The target was proteasome assembly chaperone 1 from the grass family (Poaceae), or possibly one domain of it. The site was a largely hydrophobic patch of strands flanked by proline-rich loops, and the binder was a 122-residue nanobody.

Target sequence: MEDVVTDAPPPSRFSPDDLDNFAAPPPQPTPILVVSPANPSPAPRRLLILLISPTSLALLPHLPSPPPLHASLLLPELPLERSQPPIRVYLHAPSGTLLAAAHGPAPVPAHRARAVARSLVSALQPEEVLVLDAVRSGAYRGRLAADEPVEGKLETRAARGRGGVGAARGVAALAPPGSVVDGLGAAVLAECEMRGKAASMVVTWPEGARPAEFGVMRRVAAELGVDPAKAAAGRVAGRAELDALYT

Starting nanobody: DVQLVESGGGLVQPGGSLRLSCAASGFTSSLKIMGWFRQAPGKEREFIGAIAVDSDRAFYAVSEKGRFTISRDNSKNTLYLQMNSLRPEDTAVYYCAANRRAVINFNNMDYWGQGTLVTVSS

Predicted starting complex, target first:
């Protein structure tokens, strides 16, 4: 365990003028979204599904046809030569849904989650957002057993009035109250809350469970034309499997 | 408002080199990204690469094979594209583009130059 608890607090005796001498932190570079042109569908509601959990990512190889790449998100401060984008956004043409996959060797660092969330939401301008993330055991306040699945949601106020976004309808509120979520999914939910945008975040446990074990994943699979039984073989989507979705 | 003016295009033999320039003028402090696109006759506009203004980091389309280099002169608000080992397939009109948001959209950048023609022919 890293020993962050031993960090000394800042000195308690410094003059008020010491605060004026603090240099402003350098601005973090703005994430860059590269969007390919696409013919817009006539008047569909634009849903963004952010796939973070390995279980949700396992749905992508089983789409009836490979979805075209709509956009990629880049972090300029990372070495960009030969590296792959932390987030790829695919278009599910039959539904008009955007599928943002948070996969690859360079995941979004936690300290960059807010900027990435802002970039995704502002650039893609979805009407509704569904986030599919996993419970991380350090953040969950309930009991976790390896053989007992957990499925619960957190929502913006705009989503609560309608019982959830898309497949999140019917998912119970995450219990116990006060469980902490963090990372990219939480940042997207917070950004949507600040904008008054309907968003639901569904978290699942165990992290690598098969999609068929969760109602939310079965409903997403049905909406995307994925046979949930075929997805049951893919516990964790491998990098090579996701790369085979190109074009 | 921002204006972008490309220069440096022309005729070059295969294997040759060209350096394109894009001078930006006007309210350039608003820009977050500057980049290069090209459009060959009868084809869709193709992204070459861009530079993030706040970090001066360049990045390139996956199809680019290391023959092109993007750089920027901050003091002059000028973007460059160095093109080496040119091939007949590189024949196109080359466009400078810029955006006030950190978004690259092939058909929806805030500002475009008029383009400069590059012809690679023996």
């Amino acid at each position: 365990m890293e020993d962050v608890v031993t960090d000394a607090p800042p000195p308690s005796r410094f003059s008020p003028d010491d605060l004026d001498n603090f240099a402003a932190p350098p601005p973090q570079p703005t994430p860059i979204l590269v969007v390919s042109p696409a013919n817009p569908s006539p008047a569909p509601r634009r849903l963004l599904i952010l796939l973070i959990s390995p279980t949700s990512l396992a749905l992508l190889p089983h789409l009836p046809s490979p979805p075209p790449l709509h956009a990629s998100l880049l972090l300029p401060e990372l070495p960009l030569e030969r590296s792959q984008p932390p987030i790829r956004v695919y278009l599910h043409a039959p539904s008009g849904t955007l599928l943002a996959a948070a996969h690859g060797p360079a995941p979004v660092p936690a300290h960059r989650a807010r900027a990435v969330a802002r970039s995704l939401v502002s650039a893609l301008q979805p009407e509704e957002v569904l986030v599919l993330d996993a419970v991380r055991s350090g953040a969950y306040r309930g009991r976790l057993a390896a053989d007992e699945p957990v499925e619960g949601k957190l929502e913006t106020r705009a989503a609560r009035g309608r019982g959830g976004v898309g497949a999140a309808r019917g998912v119970a509120a995450l219990a116990p109250p006060g469980s902490v979520v963090d990372g990219l999914g939480a940042a997207v939910l917070a950004e949507c809350e600040m904008r008054g945008k309907a968003a639901s975040m569904v978290v699942t446990w165990p992290e690598g469970a098969r999609p068929a074990e969760f109602g939310v994943m079965r409903r997403v699979a049905a909406e995307l034309g994925v046979d949930p039984a075929k997805a049951a073989a893919g516990r964790v989507a491998g990098r090579a499997e996701l790369d085979a979705l190109y074009t | 408002d921002v204006q972008l003016v490309e220069s440096g295009g022309g005729l070059v033999q295969p294997g040759g080199s060209l350096r394109l320039s894009c001078a930006a003028s006007g309210f350039t402090s608003s820009l977050k990204i500057m980049g290069w696109f090209r459009q060959a006759p009868g084809k869709e506009r193709e992204f070459i690469g861009a530079i993030a203004v706040d970090s001066d980091r360049a990045f390139y389309a996956v199809s680019e094979k290391g023959r092109f280099t993007i750089s920027r002169d901050n003091s002059k608000n000028t973007l460059y594209l160095q093109m080496n080992s040119l091939r007949p397939e590189d024949t196109a009109v080359y466009y400078c583009a810029a955006n006030r948001r950190a978004v690259i959209n092939f058909n929806n950048m805030d500002y475009w130059g008029q383009g400069t023609l590059v012809t690679v022919s023996s």

Every structure and outcome here reflects a computer prediction of the interface, and none was measured in a lab. Numbering is sequential along each chain and follows no antibody scheme.

In the starting model, the binder's CDR3 paired with a target strand, Ala102 and Ile104 making backbone hydrogen bonds to target Leu33 and Val35. CDR2 covered target Pro29, Thr30, Ile32 and the stretch from Leu74 to Leu80.

## Mutant 1: A52L

Ala52, in the binder's CDR2, only grazed target Ile32. The predicted outcome of A52L for target engagement was a large loss against the starting design. The mutant could not be placed reliably, so no new contacts could be read, but leucine may have been too large for the space.

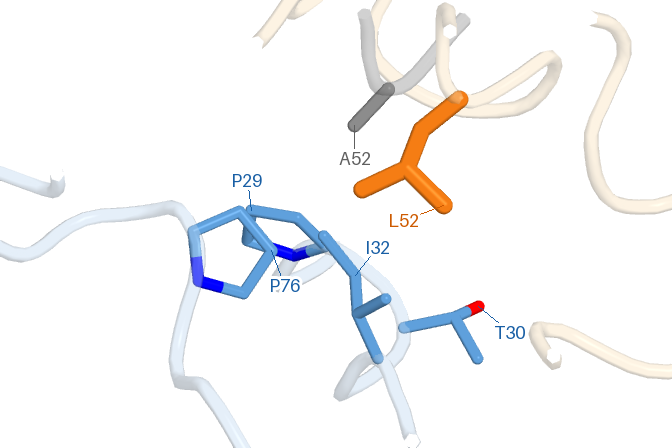
A52L beside target Pro29, Thr30, Ile32 and Pro76, with the old side chain gray, the new one orange and target residues blue. These views use one predicted model apiece and draw its polar contacts as dashes; only those that persist from model to model count as bonds in the text.

## Mutant 2: R57N, F59V, R101N, I104Y

Binder Arg57 hydrogen-bonded to the backbone of target Pro76 and Leu78, and Phe59 lay against target Ile32, Leu74 and Leu80. Binder Ile104 contacted target Ile32 and Val34, while Arg101 had no lasting partner. Once R57N, F59V, R101N and I104Y were in the sequence, predicted affinity was far lower than at the start. No dependable binding mode emerged. Shortening residues 57 and 59 plausibly removed useful contacts, though no replacement was tested alone.

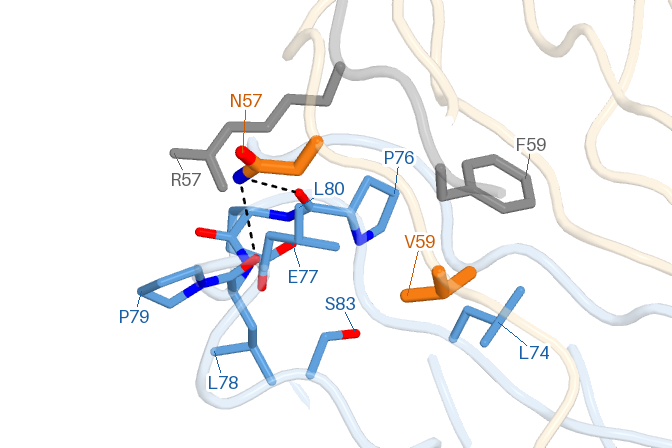
R57N and F59V with target Leu74, Pro76, Glu77, Leu78 and Leu80.

## Mutant 3: R57L, R101T, V103F, N107V

Besides the loop-binding Arg57 and the unengaged Arg101, this set changed binder Val103, which brushed target Leu33, Val35 and Ala123, and Asn107, which brushed target Pro37. The variant showed greatly reduced predicted binding relative to the start, and its position on the target was uncertain. Leucine cannot supply arginine's side-chain hydrogen bonds, but the other replacements could also have contributed.

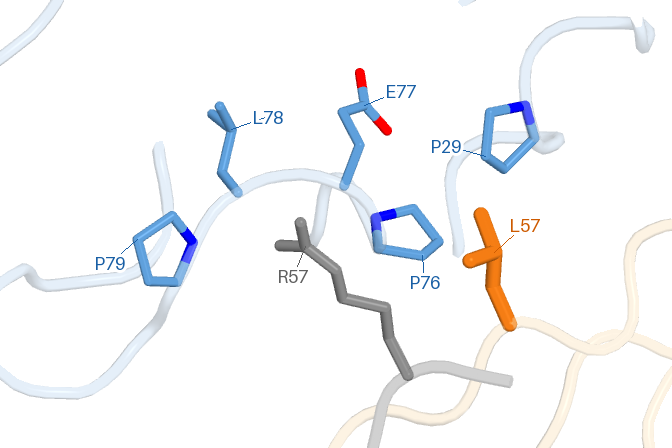
R57L with target Pro29 and the loop from Pro76 to Pro79.

## Mutant 4: D54M

Asp54, in the binder's CDR2, rested on target Pro29 and hydrogen-bonded to the backbone of Thr30. Carrying D54M, the binder formed a modelled interaction far weaker than that of the starting design. There was no trustworthy complex to inspect. Methionine probably made a poor substitute for a short carboxylate facing a polar backbone.

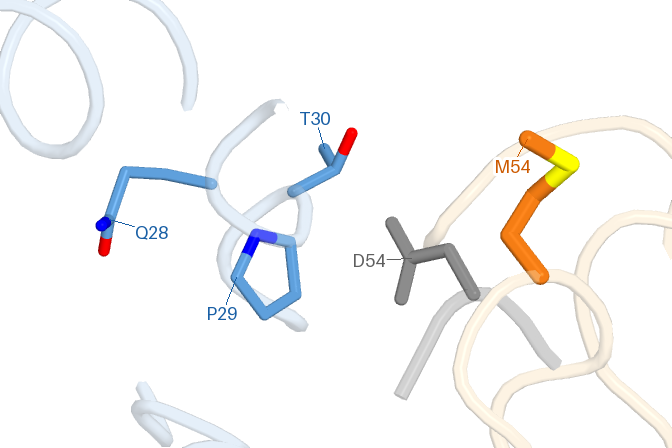
D54M with target Gln28, Pro29 and Thr30.

## Mutant 5: D54I

The same aspartate, with its contacts to target Pro29 and Thr30, became a branched hydrophobic residue. D54I, applied to the starting design, yielded a far looser predicted binder, again without a settled placement. Since flexible methionine and stiffer isoleucine fared alike, losing the polar group seemed a likelier cause than either shape.

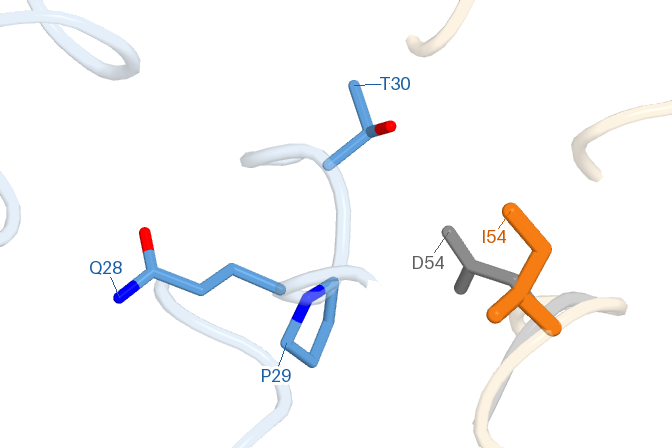
D54I laid onto the earlier design's pose, with target Gln28, Pro29 and Thr30.

## Mutant 6: A102I

Binder Ala102 sat against target Thr30 and Ile32 while its backbone paired with Leu33. The computed outcome of A102I was a loss relative to the start, and the complex was poorly defined. Strand pairing holds two backbones close together, so there may have been room for a methyl group but not a branched side chain.

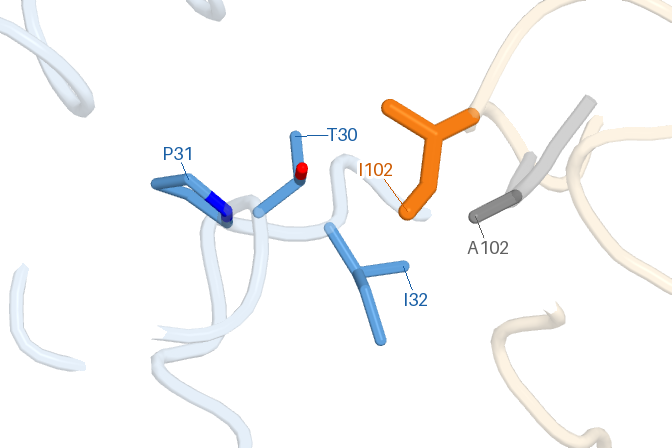
A102I with target Thr30, Pro31 and Ile32.

## Mutant 7: F106I

Phe106, just beyond the paired stretch of the binder's CDR3, leaned on target Pro37. With F106I in the sequence, predicted affinity was far higher than at the start, making this the best design so far. Ile106 still contacted Pro37, while binder Ile33 lost its contact with target Ile32. These contacts did not explain the gain, although a smaller side chain may have let the loop settle more easily. F106I was carried forward.

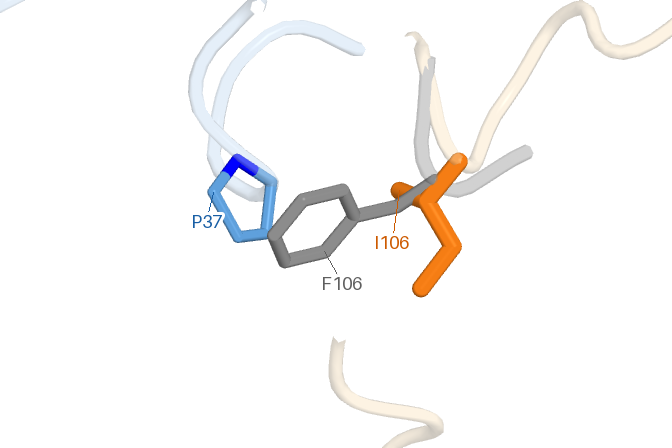
F106I at target Pro37, with the old binder laid onto the new pose.

## Mutant 8: I106E

The binder's new Ile106, resting on target Pro37, was exchanged for a charged residue. The I106E variant showed essentially unchanged predicted binding compared with the best design so far, and isoleucine stayed. Glutamate also lay against Pro37, presumably through its methylene groups. This suggested that the earlier gain came more from removing the aromatic ring than from anything unique to isoleucine.

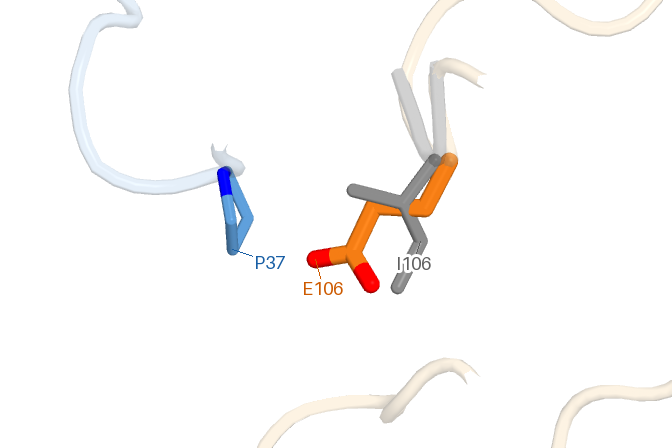
I106E with target Pro37.

## Mutant 9: D56G

Binder Asp56 lay between contacting residues in CDR2 but had no persistent target contact itself. With D56G, the modelled interaction was weaker than that of the best design so far. Glycine made no lasting contact either, and binder Ile33 regained target Ile32, so the contacts gave no clear explanation. Glycine's flexibility might have loosened the turn that positioned Asp54 and Arg57.

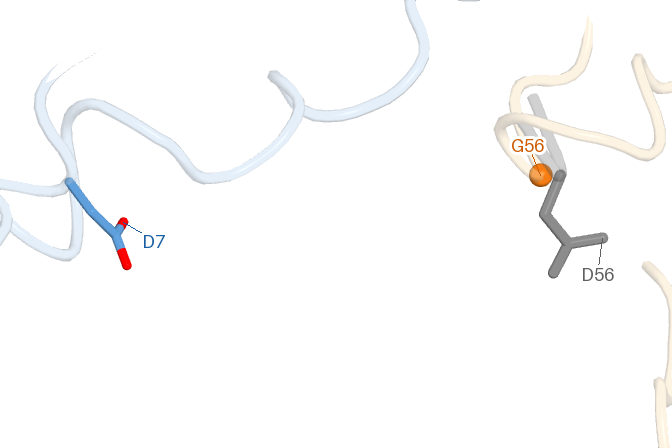
D56G with target Asp7.

## Mutant 10: D54L, F59M, A102L, N105V

All four binder positions touched the target: Asp54 at Pro29 and Thr30, Phe59 at Ile32, Val34, Leu74 and Leu80, Ala102 at Thr30, Ile32 and Leu33, and Asn105 at Val35. Together, the replacements yielded a far looser predicted binder than the F106I design, with no reliable placement. That agreed with the earlier single replacements at 54 and 102, but left the effects of F59M and N105V unknown.

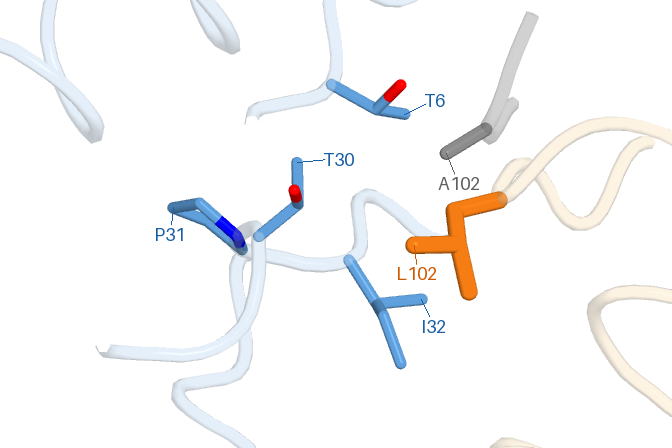
A102L with target Thr6, Thr30, Pro31 and Ile32.

## Mutant 11: S55T, F59Y, V103A, I104F

Binder Ser55 touched target Pro29, and Phe59 covered the hydrophobic patch around target Ile32 and Leu74. In CDR3, Val103 made only glancing contacts, while Ile104 paired with the strand and met target Val34. The predicted outcome of these replacements was a large loss against the best design so far, leaving the binding geometry unresolved. Added bulk at 59 or 104 could have crowded the interface, but the four effects could not be separated.

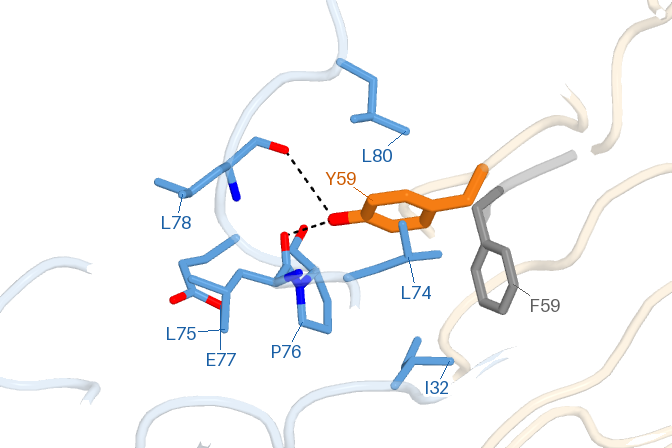
F59Y with target Ile32, Leu74, Pro76 and Leu80.

## Mutant 12: K32E, R101L, N107R, M109F

Binder Lys32 in CDR1, and Arg101 and Met109 in CDR3, had no consistent target contacts, and Asn107 only skimmed target Pro37 and Asn39. Once all four replacements were in, predicted affinity was higher than for the F106I design, and the set was carried forward.

Arg107 now lay against target Pro40, Glu32 grazed target Thr30, Leu101 grazed target Ser122, and Phe109 remained unengaged. Binder Val103 also settled against target Ala123, and Ile104 regained target Ile32. Changes around the rim may have seated CDR3 more closely, though no single one could be credited.

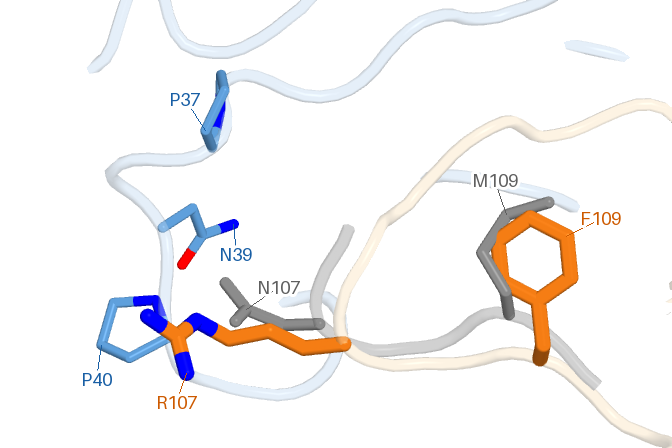
N107R and M109F with target Pro37, Asn39 and Pro40.

## Mutant 13: S55V, F59I, L101Y, I104F

In the updated binder, Ser55 met target Pro29, Phe59 met target Ile32 and Leu74, Leu101 brushed target Ser122, and the strand-paired Ile104 met target Ile32 and Val34. The variant showed sharply reduced predicted binding compared with the best design so far and could not be positioned with confidence. Like mutants 2 and 11, it replaced Phe59 and put an aromatic ring at 104, which cast suspicion on both changes without isolating either.

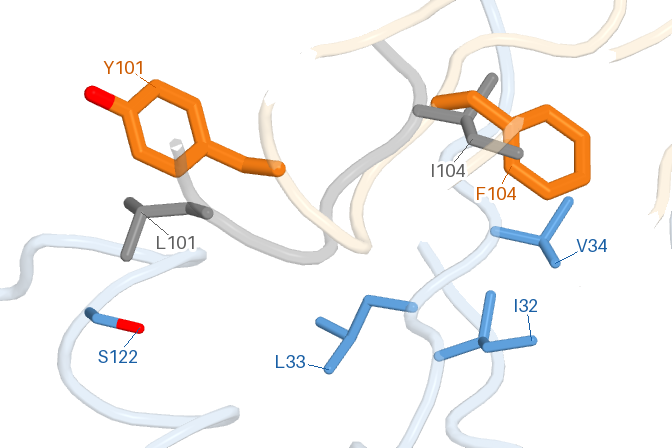
I104F and L101Y with target Ile32, Leu33, Val34 and Ser122.

## Mutant 14: A52L in a different background

Binder Ala52 by now sat directly against target Ile32. Carrying A52L, the binder formed a weaker predicted interaction than the best design so far. Leu52 reached target Ile32 and Pro76, but the binder shifted. Its Phe59 gained target Pro76 and lost Leu74, and its Leu101 closed onto target Ser122. Meanwhile, Asp54 left target Pro29, and Arg57 lost its hydrogen bond to target Leu78. The larger side chain apparently pushed CDR2 out of place, which would also fit the first mutant.

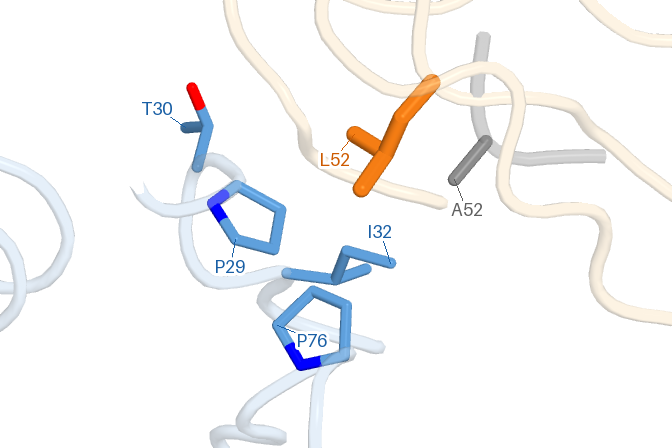
A52L with target Pro29, Thr30, Ile32 and Pro76.

## The overall best and what the predictions favored

The best design was mutant 12, carrying K32E, R101L, F106I, N107R and M109F. Its predicted binding was far better than that of the start, and its interface was modelled with confidence.

Final sequence: DVQLVESGGGLVQPGGSLRLSCAASGFTSSLEIMGWFRQAPGKEREFIGAIAVDSDRAFYAVSEKGRFTISRDNSKNTLYLQMNSLRPEDTAVYYCAANRLAVINIRNFDYWGQGTLVTVSS

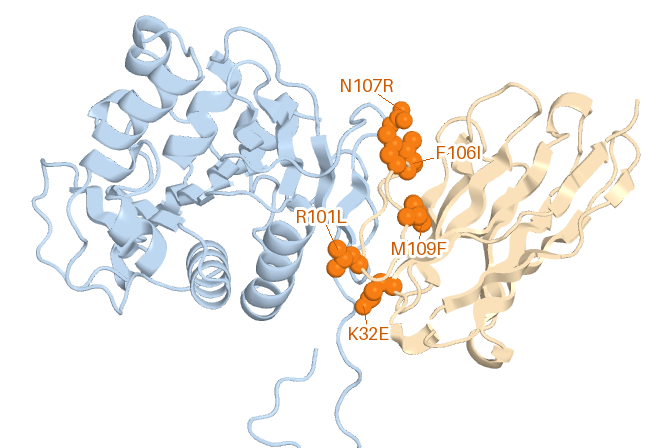
The final complex, with the target pale blue, the binder pale orange and side chains that differ from the start as orange spheres.

The predictions favored a CDR3 that paired with the backbone of target Leu33 and Val35, with a small alanine at binder position 102 and an aliphatic isoleucine at 104. Binder Val103 and Asn105 added contacts along that strand. At 106, facing target Pro37, isoleucine or glutamate was preferred to phenylalanine. Around the rim, binder Glu32, Leu101, Arg107 and Phe109 were favored as a group.

In CDR2, the predictions favored a small Ala52 against target Ile32, a hydrogen-bonding Asp54 at target Thr30, and aspartate over glycine at 56. The best design also kept Ser55 on target Pro29, Arg57 bonded to the backbone of target Pro76 and Leu78, and Phe59 over target Ile32 and Leu74.

The clearest things to avoid were extra bulk at binder positions 52 and 102 and hydrophobic side chains at 54. Replacing Ser55, Arg57 or Phe59, or making 104 aromatic, also looked risky, although that evidence came only from combined replacements.